# Side-chain recognition between a nanobody and MutT

The target is the DNA mismatch repair protein MutT from Bacillales.

Target sequence: MKKWFGSAAICVNDNYEVLMVRAKESDTWEVPSGSIEEGETPEECCVREVREETGYTVEVKELLFVKTSVIEEVNVKAHYFLVEIVGESTGIEDPDEIIDEVDWKSLSEIVKHKLTYAEDEKILANIVKSQMLHG

Starting nanobody, numbered sequentially along the chain: QVQLQESGGGVVGPGGSLRLACAFSGRTDSINQMAWFRQTPGEERDFVAAINLRYDLTSYGDFVEGRFTITRDNAKNTVNLQMNFLKPEDTADYYCAAGRARSITEEFDYWGQGTQVTVSS

The predicted pose of the binder on its target:
């Protein structure tokens, strides 16, 4: 069975909205994510994918967990990180132009939209609600 | 300044179950992850499971294959590992670890003394 290794970024702003992206020709939303490249750490992958897909420069604050799943006969292992915006990147393009839209979504908006990974809804709600209660 | 003490190890037959517990105390505001590792003599430690203390999000090693569950009991200040469908290859010393980790591969700052699990026919 083939293996896929990647990183995903959860970024929550001061309005308790989550940074999300939607691919071209898709009606589903997801957090910025992508595959780890040769010689790259999961943290470096996370920062790179956010920059490529959204234009934001972020700092990794915390590993949340490693999600494992089987998708179409592929063993997927994705590192989920909590990140903070520290500035916008310049000079990096999304060479594949896969992403159509970037948005900041509240929990109420997240539950109204289809997510690429349905299991992420509970994860996002957990994190946002925890930040509302604990700062 | 974090103290960890494992318990619940023992001897069980193949297919059996054990529940390990890790009691923690001290300055726990300095840690964000707790984990279980296992080791057999002469081998490197294998990652078993981890739990993020802030969000209760969990991670598992590949060999776990759905057989183990890590949980947290805030009332008892423990992190537990429920191990089901045990196999002889699960025989090892099991260690609890705690730290402020940015990835599963980072070193953990605090380690318990270990508890032995033996699976034999």
């Amino acid at each position: 069975m083939k293996k896929w290794f990647g990183s995903a970024a959860i970024c929550v702003n001061d309005n308790y909205e989550v940074l999300m992206v939607r691919a071209k020709e898709s009606d589903t939303w997801e957090v910025p994510s992508g595959s780890i490249e040769e010689g790259e750490t999961p943290e470096e992958c996370c920062v790179r994918e956010v920059r490529e897909e959204t234009g934001y420069t972020v700092e990794v604050k915390e590993l949340l967990f490693v999600k494992t799943s089987v998708i179409e006969e592929v063993n997927v292992k994705a590192h989920y990180f909590l990140v903070e915006i520290v500035g916008e990147s310049t000079g990096i393009e999304d060479p594949d132009e896969i992403i159509d839209e970037v948005d900041w979504k509240s929990l109420s908006e997240i539950v109204k939209h289809k997510l690429t990974y349905a299991e992420d809804e509970k994860i996002l709600a957990n994190i946002v609600k925890s930040q509302m209660l604990h700062g | 300044q974090v103290q960890l003490q494992e318990s619940g190890g023992g001897v069980v037959g193949p297919g059996g179950s054990l529940r390990l517990a890790c009691a923690f105390s001290g300055r726990t505001d300095s840690i964000n992850q707790m984990a279980w590792f296992r080791q057999t003599p002469g081998e490197e430690r294998d990652f078993v499971a981890a739990i993020n203390l802030r969000y209760d999000l969990t991670s598992y090693g590949d060999f776990v294959e759905g057989r183990f569950t890590i949980t947290r009991d805030n009332a008892k200040n423990t992190v537990n590992l429920q191990m089901n469908f045990l196999k002889p290859e699960d025989t090892a010393d099991y260690y609890c670890a705690a730290g402020r980790a940015r990835s599963i591969t980072e070193e953990f700052d605090y380690w318990g003394q270990g508890t032995q699990v033996t699976v034999s026919s």

Every structure and effect described here rests on computational prediction rather than measurement.

## 1. N52H

The likely effect of N52H is that predicted binding gets stronger. In the binder's CDR2 loop, asparagine hydrogen-bonds to target E62 and the backbone of target L63. Histidine keeps the first bond and trades the second for packing against target L64, which its flat ring plausibly suits. Binder R54 also exchanges its salt bridge with target E62 for hydrogen bonds to target S130. N52H enters the parent sequence, on which further changes are made.

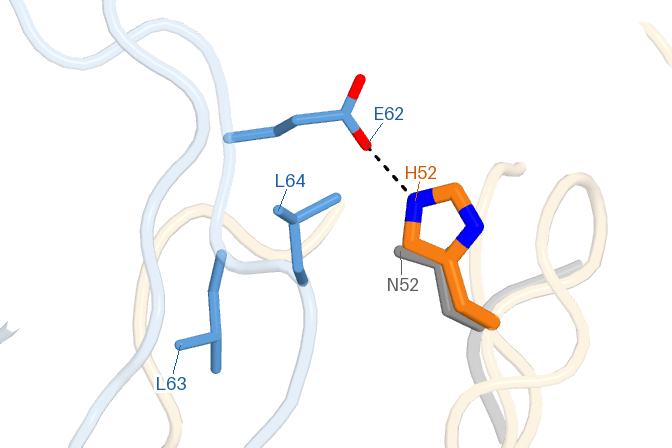
N52H beside target E62, L63 and L64, with the old side chain gray, the new one orange and target residues blue. Dashes in these pictures mark polar contacts in a single prediction; a bond that most other predictions lack is treated as absent in the text.

## 2. N32R + R102W + S103L

Were the binder to take on N32R + R102W + S103L, the expected result would be a large loss of binding. N32 in CDR1 and S103 in CDR3 hydrogen-bond to target E62 and E43, respectively, and their replacements keep neither bond. W102 only grazes target L63, while binder R54 loses its bonds to target S130. The missing polar contacts probably matter, though no single change can be blamed.

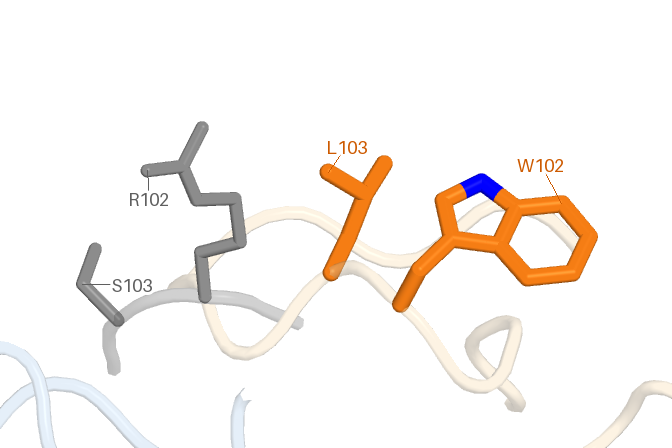
R102W and S103L, with the old binder superimposed on the new pose.

## 3. T58I

For the T58I variant, the predicted affinity holds steady. Either side chain at this CDR2 position only brushes target F65 and V66. Binder L57 gains packing against target L64 without evident benefit, and the parent sequence keeps T58.

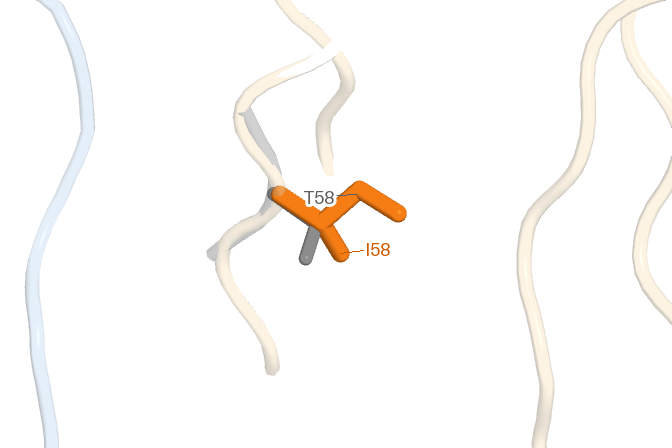
The T58I change in the binder.

## 4. N32K + H52W + S59L

When it comes to N32K + H52W + S59L, modelled binding gets much worse. In the parent sequence, N32 and H52 hydrogen-bond to target E62, and S59 in CDR2 to the backbone of target V66. Larger side chains may disrupt these bonds, but the variant cannot be placed reliably on the target, so its contacts are unknown.

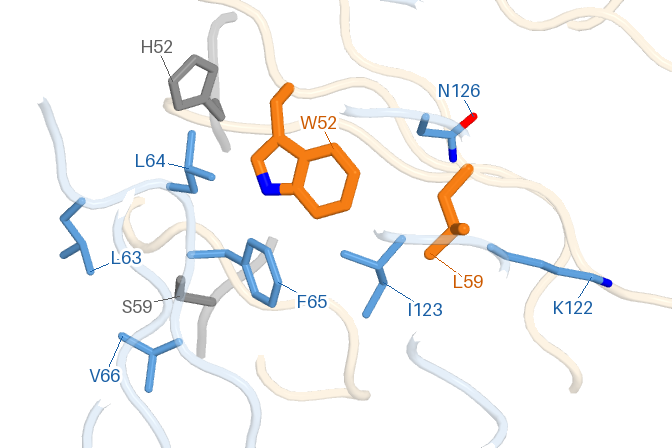
H52W and S59L near target L63 to V66, K122, I123 and N126.

## 5. R54Q + Y55M + T58P

If R54Q + Y55M + T58P is introduced into CDR2, binding is predicted to weaken. Q54 loses arginine's hydrogen bonds to target S130 and its packing against target Q131. M55 still rests against target L64, I127 and S130 but lacks tyrosine's backbone bond to target N126. P58 stays peripheral. The lost bonds may outweigh a new one from binder Q33 to the backbone of target L64.

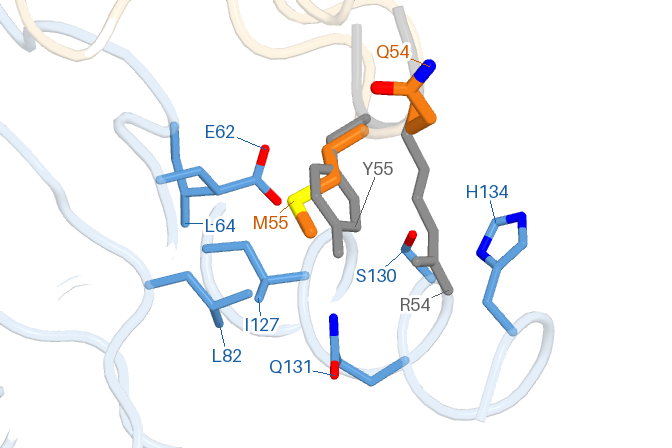
Y55M and R54Q with target residues including L64, I127, S130 and Q131.

## 6. Y55T

The predicted effect of Y55T is that binding gets weaker. Tyrosine spans target L64, I127 and S130, reaching from a strand to a helix, whereas threonine packs only against I127. The backbone bond to target N126 also goes, as does one bond from binder R54 to target S130. A short, branched side chain seems too small to cover this largely nonpolar patch.

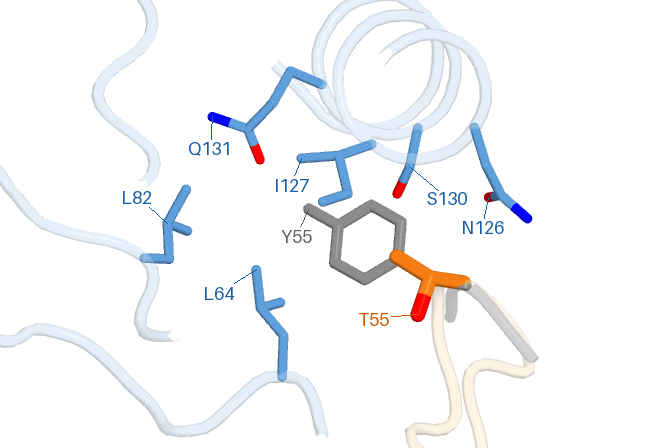
Y55T among target L64, L82, N126, I127, S130 and Q131.

## 7. R54E + Y55F + L57I

Were the binder to take on R54E + Y55F + L57I, the computed result would be a severe loss of binding. E54 keeps one hydrogen bond to target S130, and F55 preserves the ring's packing but not the backbone bond to target N126. I57 stays against target F65 while shifting from target I123 to I127.

Further along, binder S59 loses its bond to target V66, and binder D62 swaps a salt bridge with target K77 for a hydrogen bond to target T68. The damage may reflect an altered fit along CDR2, although the charge reversal cannot be separated from the two conservative changes.

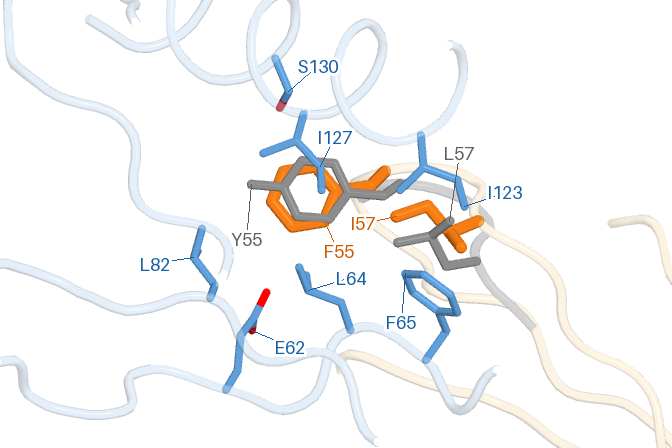
Y55F and L57I with target residues including L64, F65, I123 and I127.

## 8. N32S + R102G + I104T

For the N32S + R102G + I104T variant, the predicted affinity improves. S32 preserves the hydrogen bond to target E62. In CDR3, where I104 made only glancing contacts, T104 hydrogen-bonds to target E43 and packs against target E43 and V60. Binder S103 gains a backbone-to-backbone bond with target L63, and binder E106 packs against the same leucine. In the framework, Y60 gains a backbone bond to target T68, while D62 loses its salt bridge.

Glycine may let the loop settle by removing a bulky, loosely engaged arginine, but its contribution is not isolated. All three changes enter the parent sequence.

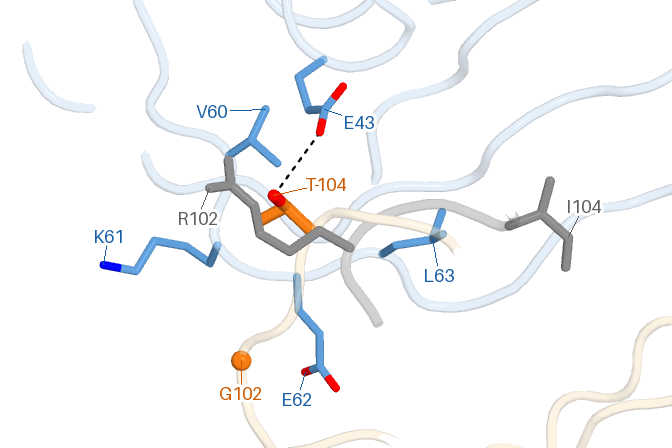
I104T and R102G beside target E43 and V60 to L63, with the old binder superimposed on the new pose.

## 9. Q33N

If Q33N is introduced into CDR1, binding is expected to stay about the same. The shorter amide loses glutamine's hydrogen bond to the backbone of target L63, and binder S59 loses its bond to target V66. Both bonds appear dispensable in this setting. The parent sequence keeps Q33.

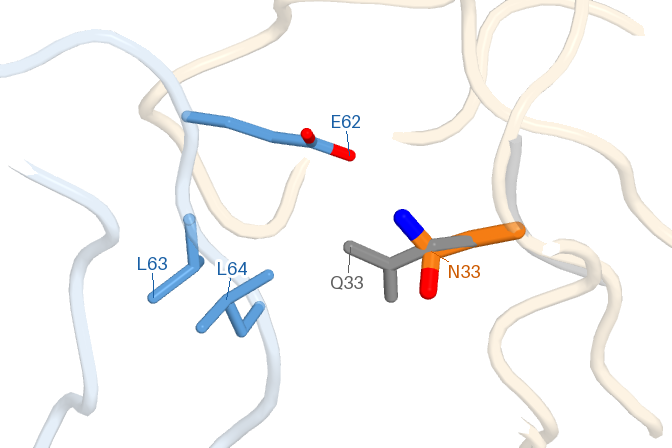
Q33N beside target E62, L63 and L64.

## 10. T58Y

With T58Y, modelled binding stays where it was. Tyrosine, like threonine, only skims target F65, so its ring apparently finds little to pack against. A new backbone bond from binder D56 to target N126 brings no clear gain, and the change is not retained.

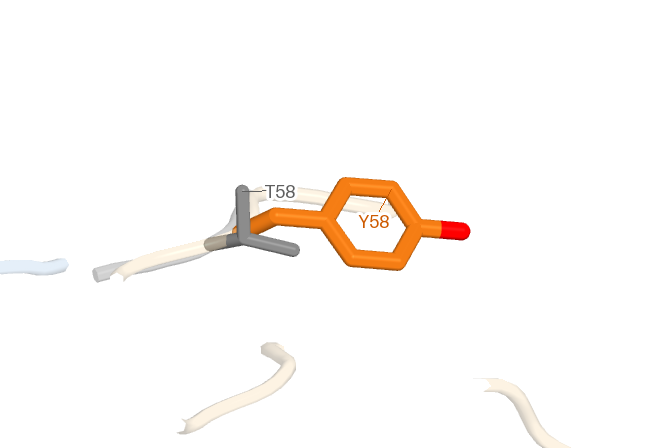
The T58Y change in the binder.

## 11. T58I

The likely effect of T58I, now in the updated parent sequence, is that predicted binding gets neither stronger nor weaker. Threonine's faint contact with target F65 disappears, consistent with a side chain that contributes little to recognition. T58 stays.

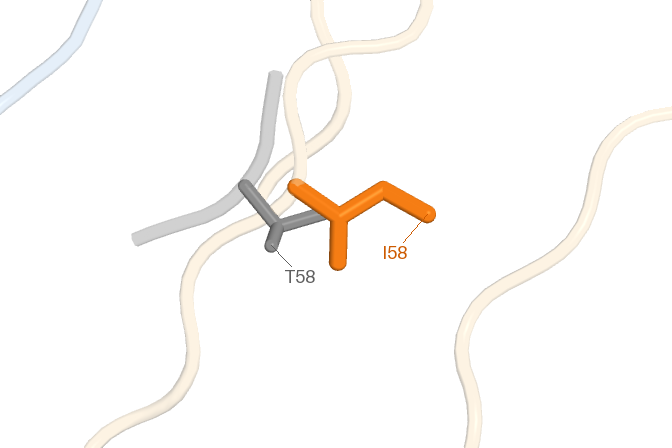
Threonine and isoleucine at binder position 58.

## 12. M34I + R54K + T58I

Were the binder to take on M34I + R54K + T58I, the predicted result would be a large loss of binding. K54 lies against target H134, giving up arginine's bond to target S130. Position 34 in CDR1 has no stable target contact before or after, and position 58 remains marginal. Yet binder S32, S103 and T104 lose their bonds to target E62, L63 and E43, suggesting a disturbance that spreads beyond the changed residues.

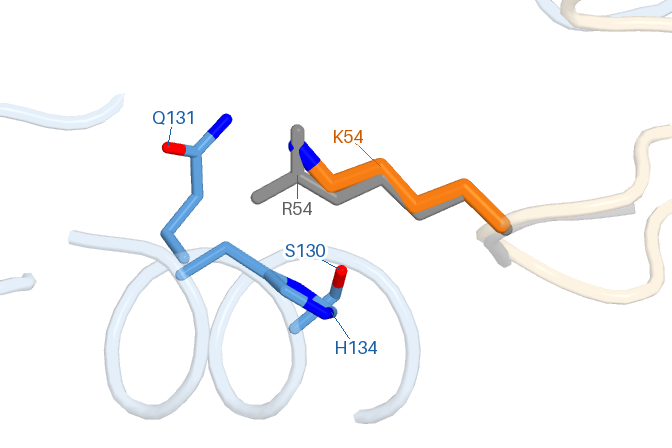
R54K beside target S130, Q131 and H134.

## 13. T104A + T105K + E106D

For the T104A + T105K + E106D variant, the computed affinity declines sharply. None of the new CDR3 residues holds a lasting contact with the target. Alanine lacks the hydroxyl that bonded to target E43, while position 105 had little contact to lose. E106 had formed a salt bridge with target K77, hydrogen-bonded to target H79 and packed against target L63, V66 and H79. Aspartate keeps the charge but may lack the reach, or may simply be carried away with the loop.

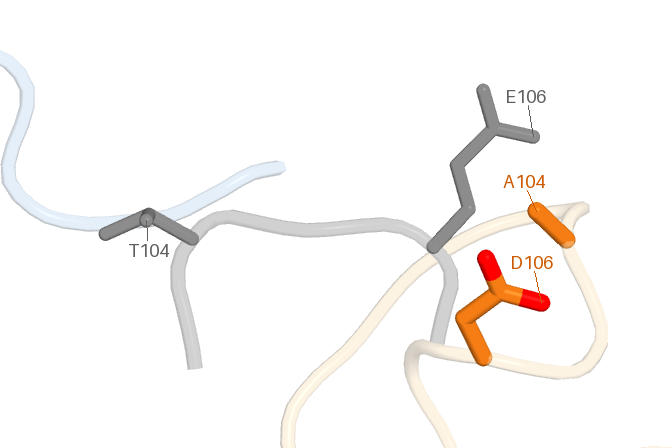
T104A and E106D, with the old binder superimposed on the new pose.

## 14. T104G

When it comes to T104G, predicted binding gets much worse. Removing the side chain abolishes the hydrogen bond to target E43 and the packing against target E43 and V60. Binder S32, Y60 and S103 lose their hydrogen bonds too. This single change suggests that threonine anchors the wider interface, offering a hydroxyl to the carboxylate and a methyl group to the nonpolar surface beside it.

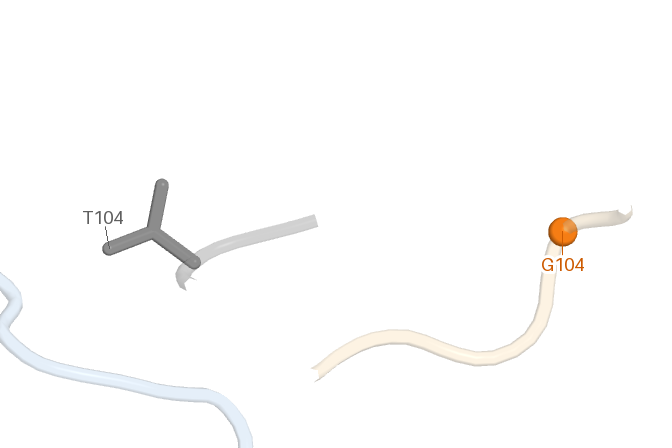
T104G, with the old binder superimposed on the new pose.

## 15. M34I

If M34I is introduced alone, binding is predicted to weaken greatly. Neither residue makes stable contact with the target, so direct interactions do not explain the result. Binder Y60, S103 and T104 nevertheless lose their hydrogen bonds. This position usually faces a nanobody's core, where a branched side chain could shift the neighbouring loops. M34I may therefore suffice to explain trial 12.

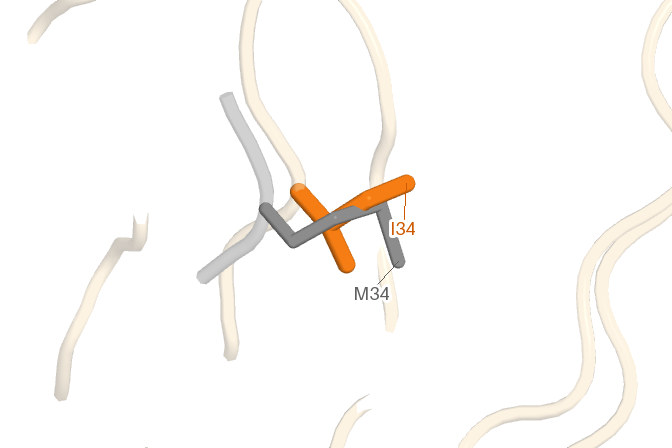
The M34I change in the binder.

## 16. I31L + Q33N + R54I

The expected effect of I31L + Q33N + R54I is that binding gets weaker. Position 31 in CDR1 stays off the interface, and the bonds to target L63 and V66 vanish as in trial 9. Isoleucine's side chain cannot replace arginine's hydrogen bond to target S130. Since Q33N alone is tolerated, R54I is a plausible cause, though I31L or a combined effect cannot be excluded.

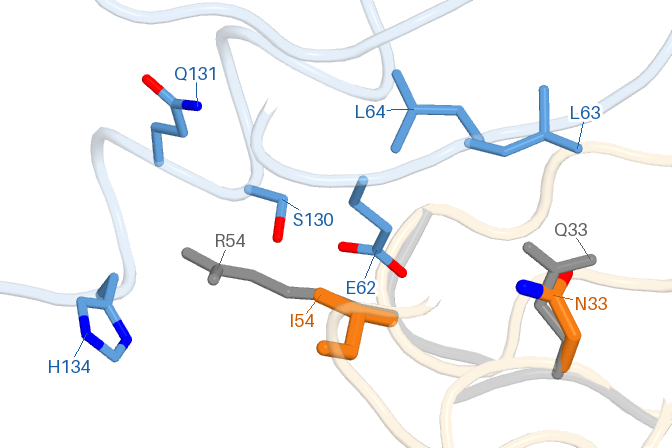
Q33N and R54I with target E62 to L64, S130, Q131 and H134.

## What the target wants from a binder

The best design carries N32S + N52H + R102G + I104T, from trials 1 and 8, and is predicted to bind better than the starting nanobody.

Final sequence: QVQLQESGGGVVGPGGSLRLACAFSGRTDSISQMAWFRQTPGEERDFVAAIHLRYDLTSYGDFVEGRFTITRDNAKNTVNLQMNFLKPEDTADYYCAAGRAGSTTEEFDYWGQGTQVTVSS

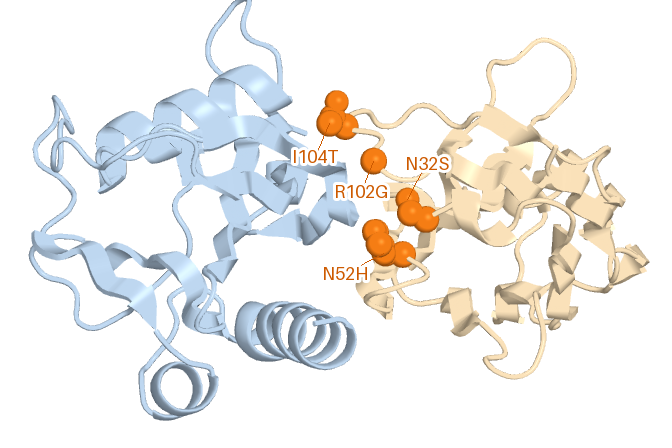
The final complex, with the target pale blue, the binder pale orange and side chains that differ from the start as orange spheres.

The predictions favor hydrogen-bond donors facing the target's acidic residues: threonine at binder position 104 for target E43, and histidine at 52 with a small polar residue at 32 for target E62. They also favor a large side chain at binder position 55, where tyrosine covers target L64 and I127.

Less certainly, because the evidence comes from combined changes, they favor R54 and L57 against the target's helix, G102 and S103 in CDR3, and E106 reaching target K77 and H79.

Binder position 58 tolerates isoleucine or tyrosine, and position 33 asparagine, without predicted gain. The predictions disfavor stripping the side chain from binder T104, shrinking Y55, or putting several bulky residues in place of smaller polar ones. They also favor keeping binder M34, which seems to support the interface without being part of it.